User: The target is a bacterial DUF3052 domain-containing protein: MTSGYSGTPLAKKLGYKPAMRAAVLGAPNDYKNWLEPLPDGVEFGVDDPELVHIFATERAVLETAMTHWRGALRSDGMVWVSWPKKASKVPTDITEDVIREVCLPLGFVDVKVCAVSNVWSGLKLVVRKELR

The starting binder is a nanobody: DVQLVESGGGLVQPGGSLRLSCAASGFTFSDSTVGWFRQAPGKEREFIGAIIRSGGLPYYAYSEKGRFTISRDNSKNTLYLQMNSLRPEDTAVYYCAAAEGFQFYGESIDYWGQGTLVTVSS

Computed backbone of the complex, before any changes:
């Protein structure tokens, strides 16, 4: 399923590549379906992920998860943080600004935003170059 | 030996409530992400919600917010699922699950219970 109107598959927008190792926290049940077509050989739930995707509605959950991944993520890895769009009416204390408040002090920098689904936005974060 | 033992399943009428328990042993419960899945007949196992590590707030599959409440009691090594306003489509085997670390998806889930059947009859 392509997300949004561009026609580009969601997996490509998020940066999934063949044989990529991924870690996911809090994903909606349809997440795997949204990613189709997924590049061959992508593995979920394995050690040393190159891509981490966190779905969060509570700031405390985001803080705990991002603190962990700052210590565990490969220096060339990426983290997507997804939070509910305002229009979805899903209760949340997370905004794009909150994500920056949590993540930038940890040494991340935000790179780009995309729609993940009708409900979820995504913000891509990487470790700042000088900290790698 | 790690064990996760669900209990509290059974037959309940539509609109009713049920509280499931999951007794954990053999690992450091307070340092694990623990959560609930369910599997209806002929369907894939689906995520309900989880609590990351001790002190974390629960988070839910967004479609389940409002009817189900997850809590944990670290002093008893027990995870709970309170289900209210039950519907026939909630009929499923409910599984407790645990993972070390900050993933809770696919193969990151280290331990599974055997499941407890909940039947919501019309």

Where does it sit?

Advisor: It covers a largely hydrophobic site formed by the target's Ala23–Leu25 strand, the following loop, another loop around Phe44, and helical residues including Tyr31, Val61, Thr64, His68 and Trp69. Numbering is sequential along each chain, not an antibody scheme. All structures and outcomes here are a model's predictions, plausible but unverified by experiment.

User: Trial 1 puts F102Q into CDR3. What happens?

Advisor: The modelled interaction gets weaker. Binder Phe102 rests against target Thr64, Ala65, His68 and Trp69, a patch that probably suits an aromatic ring better than a polar amide. The variant cannot be placed reliably, so its contacts are unknown.

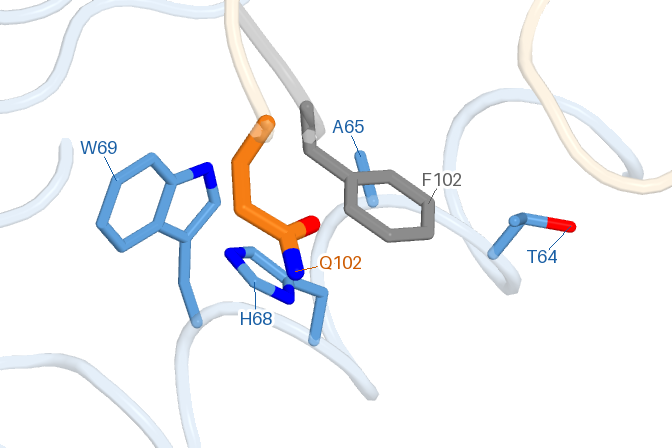
F102Q beside target Thr64, Ala65, His68 and Trp69, with the old side chain gray, the new one orange and target residues blue. Throughout, dashed lines are the polar contacts of just the one model drawn; the text follows the consensus of the predictions, so the two can differ.

User: And Q103K, next door?

Advisor: It scores below the current lead, still the starting design. Binder Gln103 touches target Ala23, Gly45 and Trp69 and hydrogen-bonds to the Val46 backbone. Lysine gives no dependable pose, perhaps because its charge fits poorly among these uncharged neighbours.

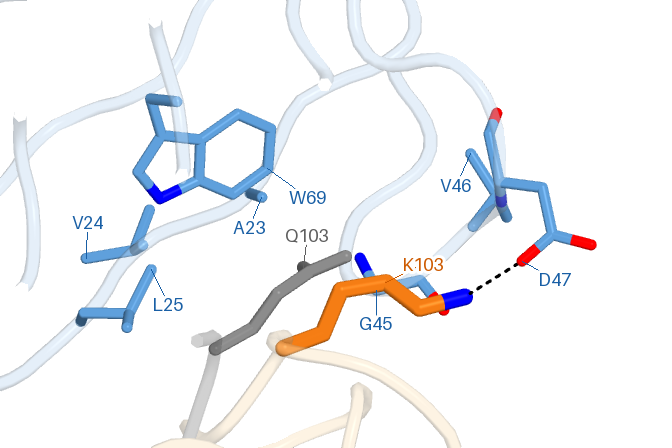
Q103K with target Ala23, Gly45, Val46 and Trp69.

User: What does S108T do?

Advisor: The predicted effect is negative. Ser108 in CDR3 lies against target Gly45, where threonine's extra methyl may crowd the backbone, though the variant's placement is too uncertain to tell.

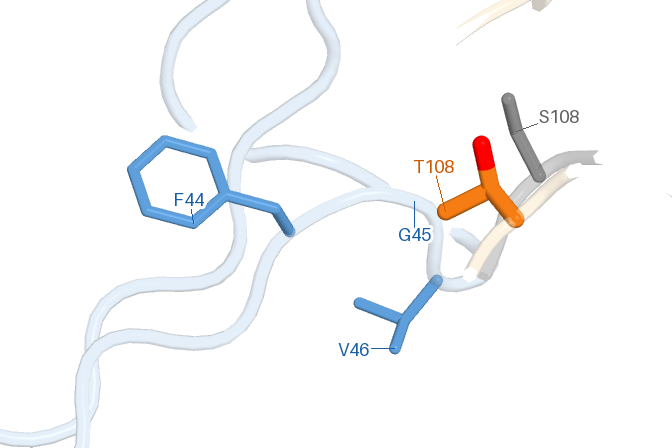
S108T beside target Phe44, Gly45 and Val46.

User: How about E107Y, also in CDR3?

Advisor: It scores about level with the current lead and is not kept. Glutamate only grazes target Phe44, whereas tyrosine packs against it, and binder Glu46 gains contact with target Asn29. However, binder Ile52 loses target Thr64 and binder Ser108 loses target Gly45, possibly cancelling those gains.

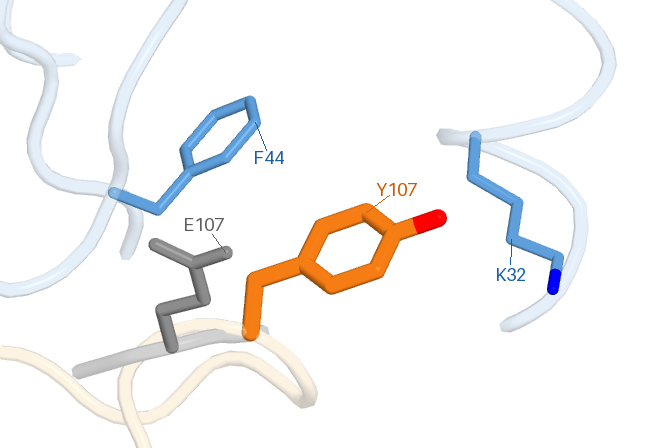
E107Y with target Lys32 and Phe44.

User: Trial 5 combines Q103I and F104Y. How does that fare?

Advisor: The pair makes a poorer predicted binder, with no trustworthy pose. Isoleucine cannot supply Gln103's side-chain hydrogen bond, while tyrosine adds a hydroxyl to binder Phe104, whose backbone bonds to that of target Val24. This trial alone cannot separate their effects.

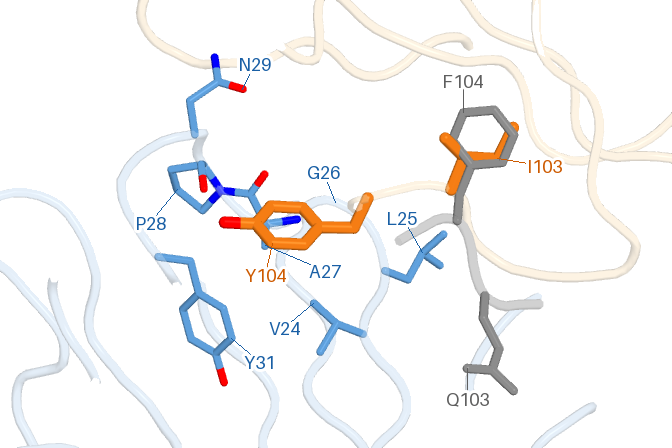
F104Y and Q103I with target Val24 through Asn29 and Tyr31.

User: What about F102L?

Advisor: It is inferior by the score, and its position on the target is unresolved. Leucine is still hydrophobic, which suggests that target His68 and Trp69 favor the broad, flat face of phenylalanine.

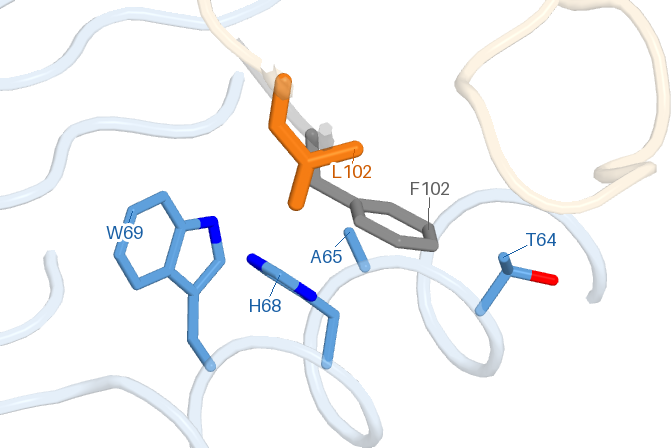
F102L beside target Thr64, Ala65, His68 and Trp69.

User: In CDR2, what comes of I52D?

Advisor: The modelled interaction weakens. Binder Ile52 nestles against target Leu25, Val61 and Thor64. Burying a carboxylate on that mostly nonpolar surface is probably costly, and no clear pose emerges.

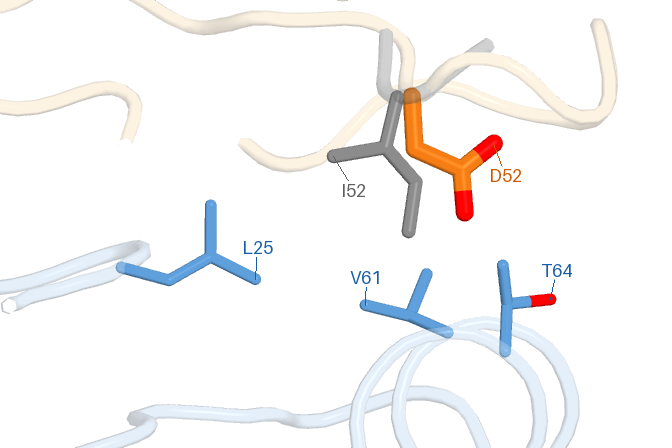
I52D with target Leu25, Val61 and Thor64.

User: And Y105D?

Advisor: This replacement has a negative predicted effect. Tyr105 in CDR3 spans target Val24, Ala27, Tyr31 and Phe44. Short, charged aspartate seems unable to fill that hydrophobic space, although its own contacts cannot be established.

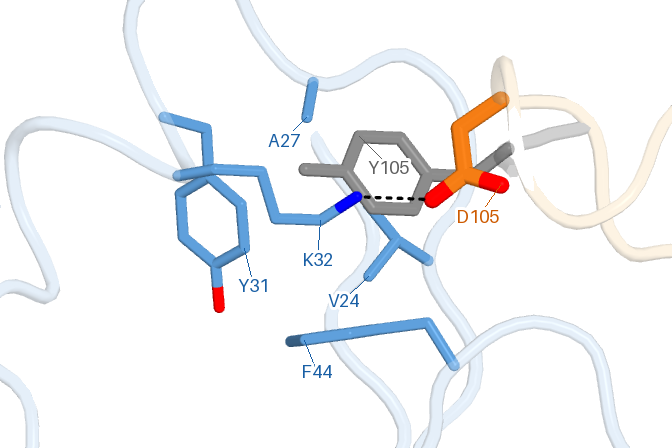
Y105D among target Val24, Ala27, Tyr31 and Phe44.

User: How does F102T compare?

Advisor: It scores below the current lead, without a reliable pose. Small, branched threonine probably cannot cover the target helix from Thr64 to Trp69 as the ring does.

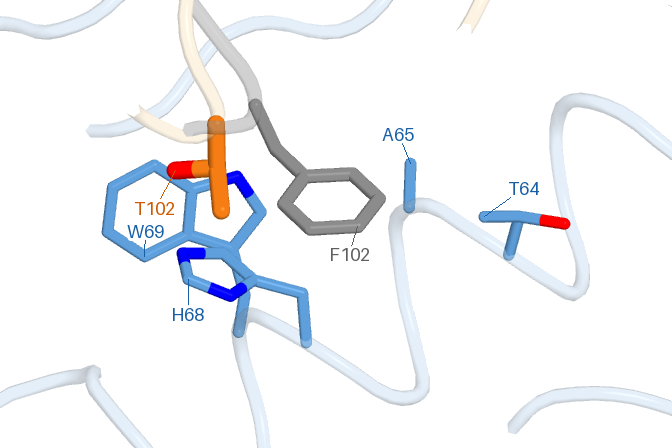
F102T with target Thr64, Ala65, His68 and Trp69.

User: What follows from F102G?

Advisor: The result is a poorer predicted binder whose placement is uncertain. Glycine removes the side chain that meets that helix and may also loosen CDR3.

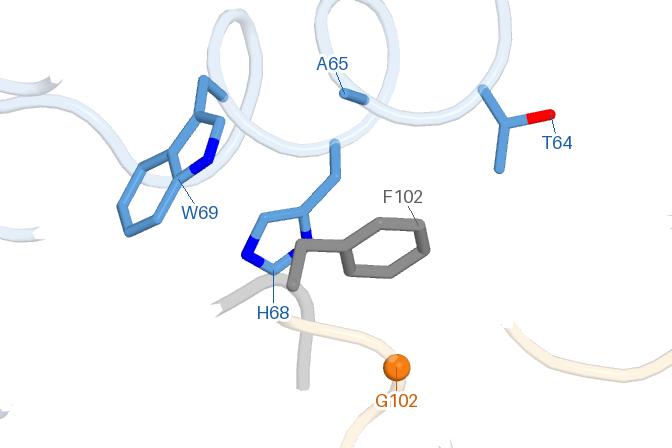
F102G beside target Thr64, Ala65, His68 and Trp69.

User: What is the effect of I52R?

Advisor: The modelled interaction gets weaker, and no convincing pose is found. Both charges now fare worse than isoleucine, suggesting that the surface around target Leu25 and Val61 prefers a nonpolar partner here.

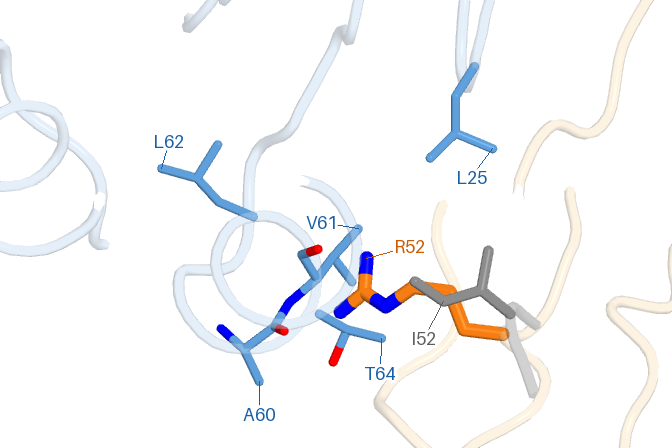
I52R with target Leu25, Ala60, Val61 and Thor64.

User: And F104Y alone?

Advisor: It is inferior by the score, so the starting design remains the current lead. Tyrosine could make the same backbone hydrogen bond to target Val24, so that contact does not explain the result. The hydroxyl may be hard to accommodate, but there is no dependable pose to check.

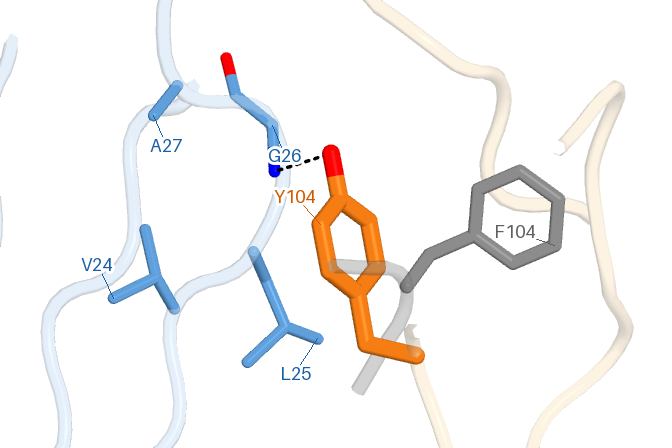
F104Y beside target Val24, Leu25, Gly26 and Ala27.

User: Trial 13 is G101A, in CDR3. What happens?

Advisor: The predicted effect is positive, and this becomes the current lead. Glycine has no lasting target contact, while alanine brushes target His68. Binder Phe102 gains a backbone hydrogen bond to target Trp69, although binder Gln103 loses its bond to target Val46. Alanine may help by restricting the loop's flexibility.

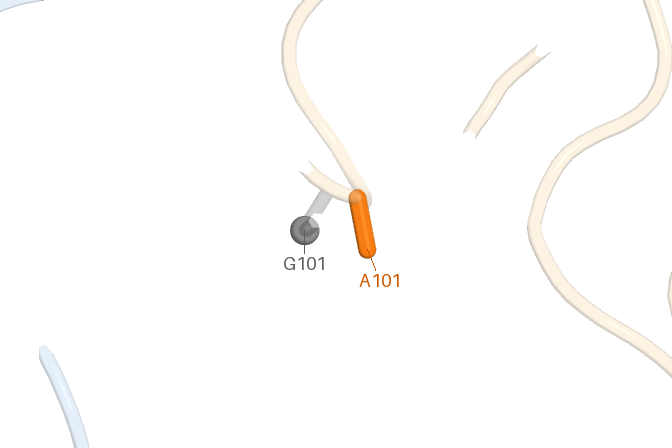
Close-up of G101A in the binder.

User: With Ala101 in place, what does T33D do in CDR1?

Advisor: The modelled interaction gets far stronger, and the replacement is kept. Threonine makes no consistent contact, and aspartate only skims target Leu25, but the packing around it shifts. Binder Phe47, Leu57 and Tyr59 pick up contacts with target Gly26, Ala60 and Val61, respectively. Binder Ile52 leaves target Leu25 and Val61, and Phe102's new hydrogen bond disappears. The benefit may come from reseating the binder, though these contacts do not explain its size.

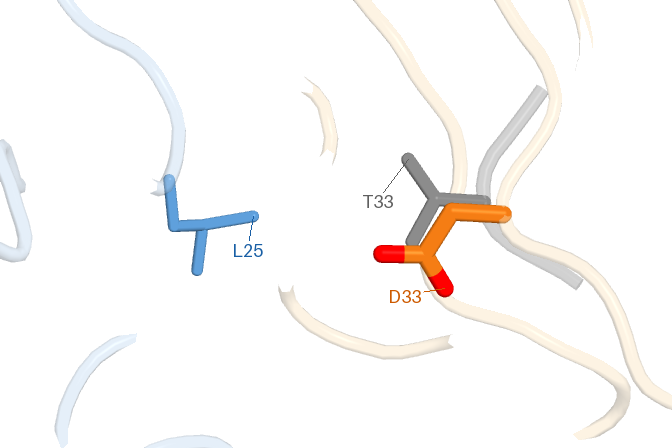
T33D beside target Leu25.

User: What about adding S32Y and G56N together?

Advisor: The pair scores above the current lead and is carried forward. Neither position, in CDR1 and CDR2 respectively, touches the target steadily before or after, but binder Phe102 regains its backbone hydrogen bond to target Trp69. An indirect effect on loop shape is plausible, and neither replacement can be credited alone.

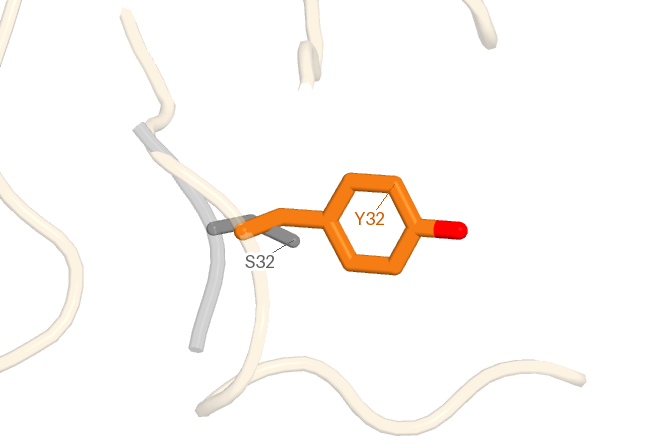
Close-up of S32Y in the binder.

User: Which design is best overall?

Advisor: The one carrying S32Y, T33D, G56N and G101A, a far better predicted binder than the start, with a confidently modelled interface: DVQLVESGGGLVQPGGSLRLSCAASGFTFSDYDVGWFRQAPGKEREFIGAIIRSGNLPYYAYSEKGRFTISRDNSKNTLYLQMNSLRPEDTAVYYCAAAEAFQFYGESIDYWGQGTLVTVSS

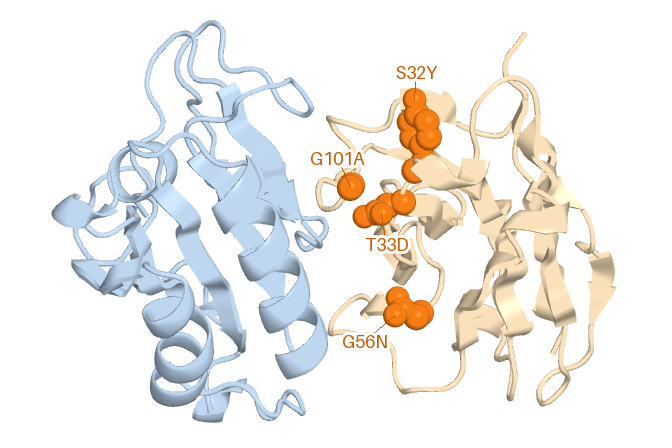
The whole final complex, with the target pale blue, the binder pale orange and side chains that differ from the start as orange spheres.

User: So what does this target want from a binder?

Advisor: The predictions favor two aromatic anchors in CDR3: Phe102 against the target helix bearing His68 and Trp69, and Tyr105 among target Val24, Ala27, Tyr31 and Phe44. Between them, they favor neutral Gln103 and Phe104, whose backbone now bonds to target Gly26. Binder Leu57 and Tyr59 supply hydrophobic cover around target Val61, framework Phe47 and Tyr62 extend the interface, and binder Glu107 forms a salt bridge with target Lys32.

They disfavor smaller, nonaromatic residues at binder positions 102 and 105, charge at 52, lysine at 103, and even the small additions of F104Y and S108T. The predicted gains come from keeping the anchors and adjusting loop positions that have little or no direct contact with the target.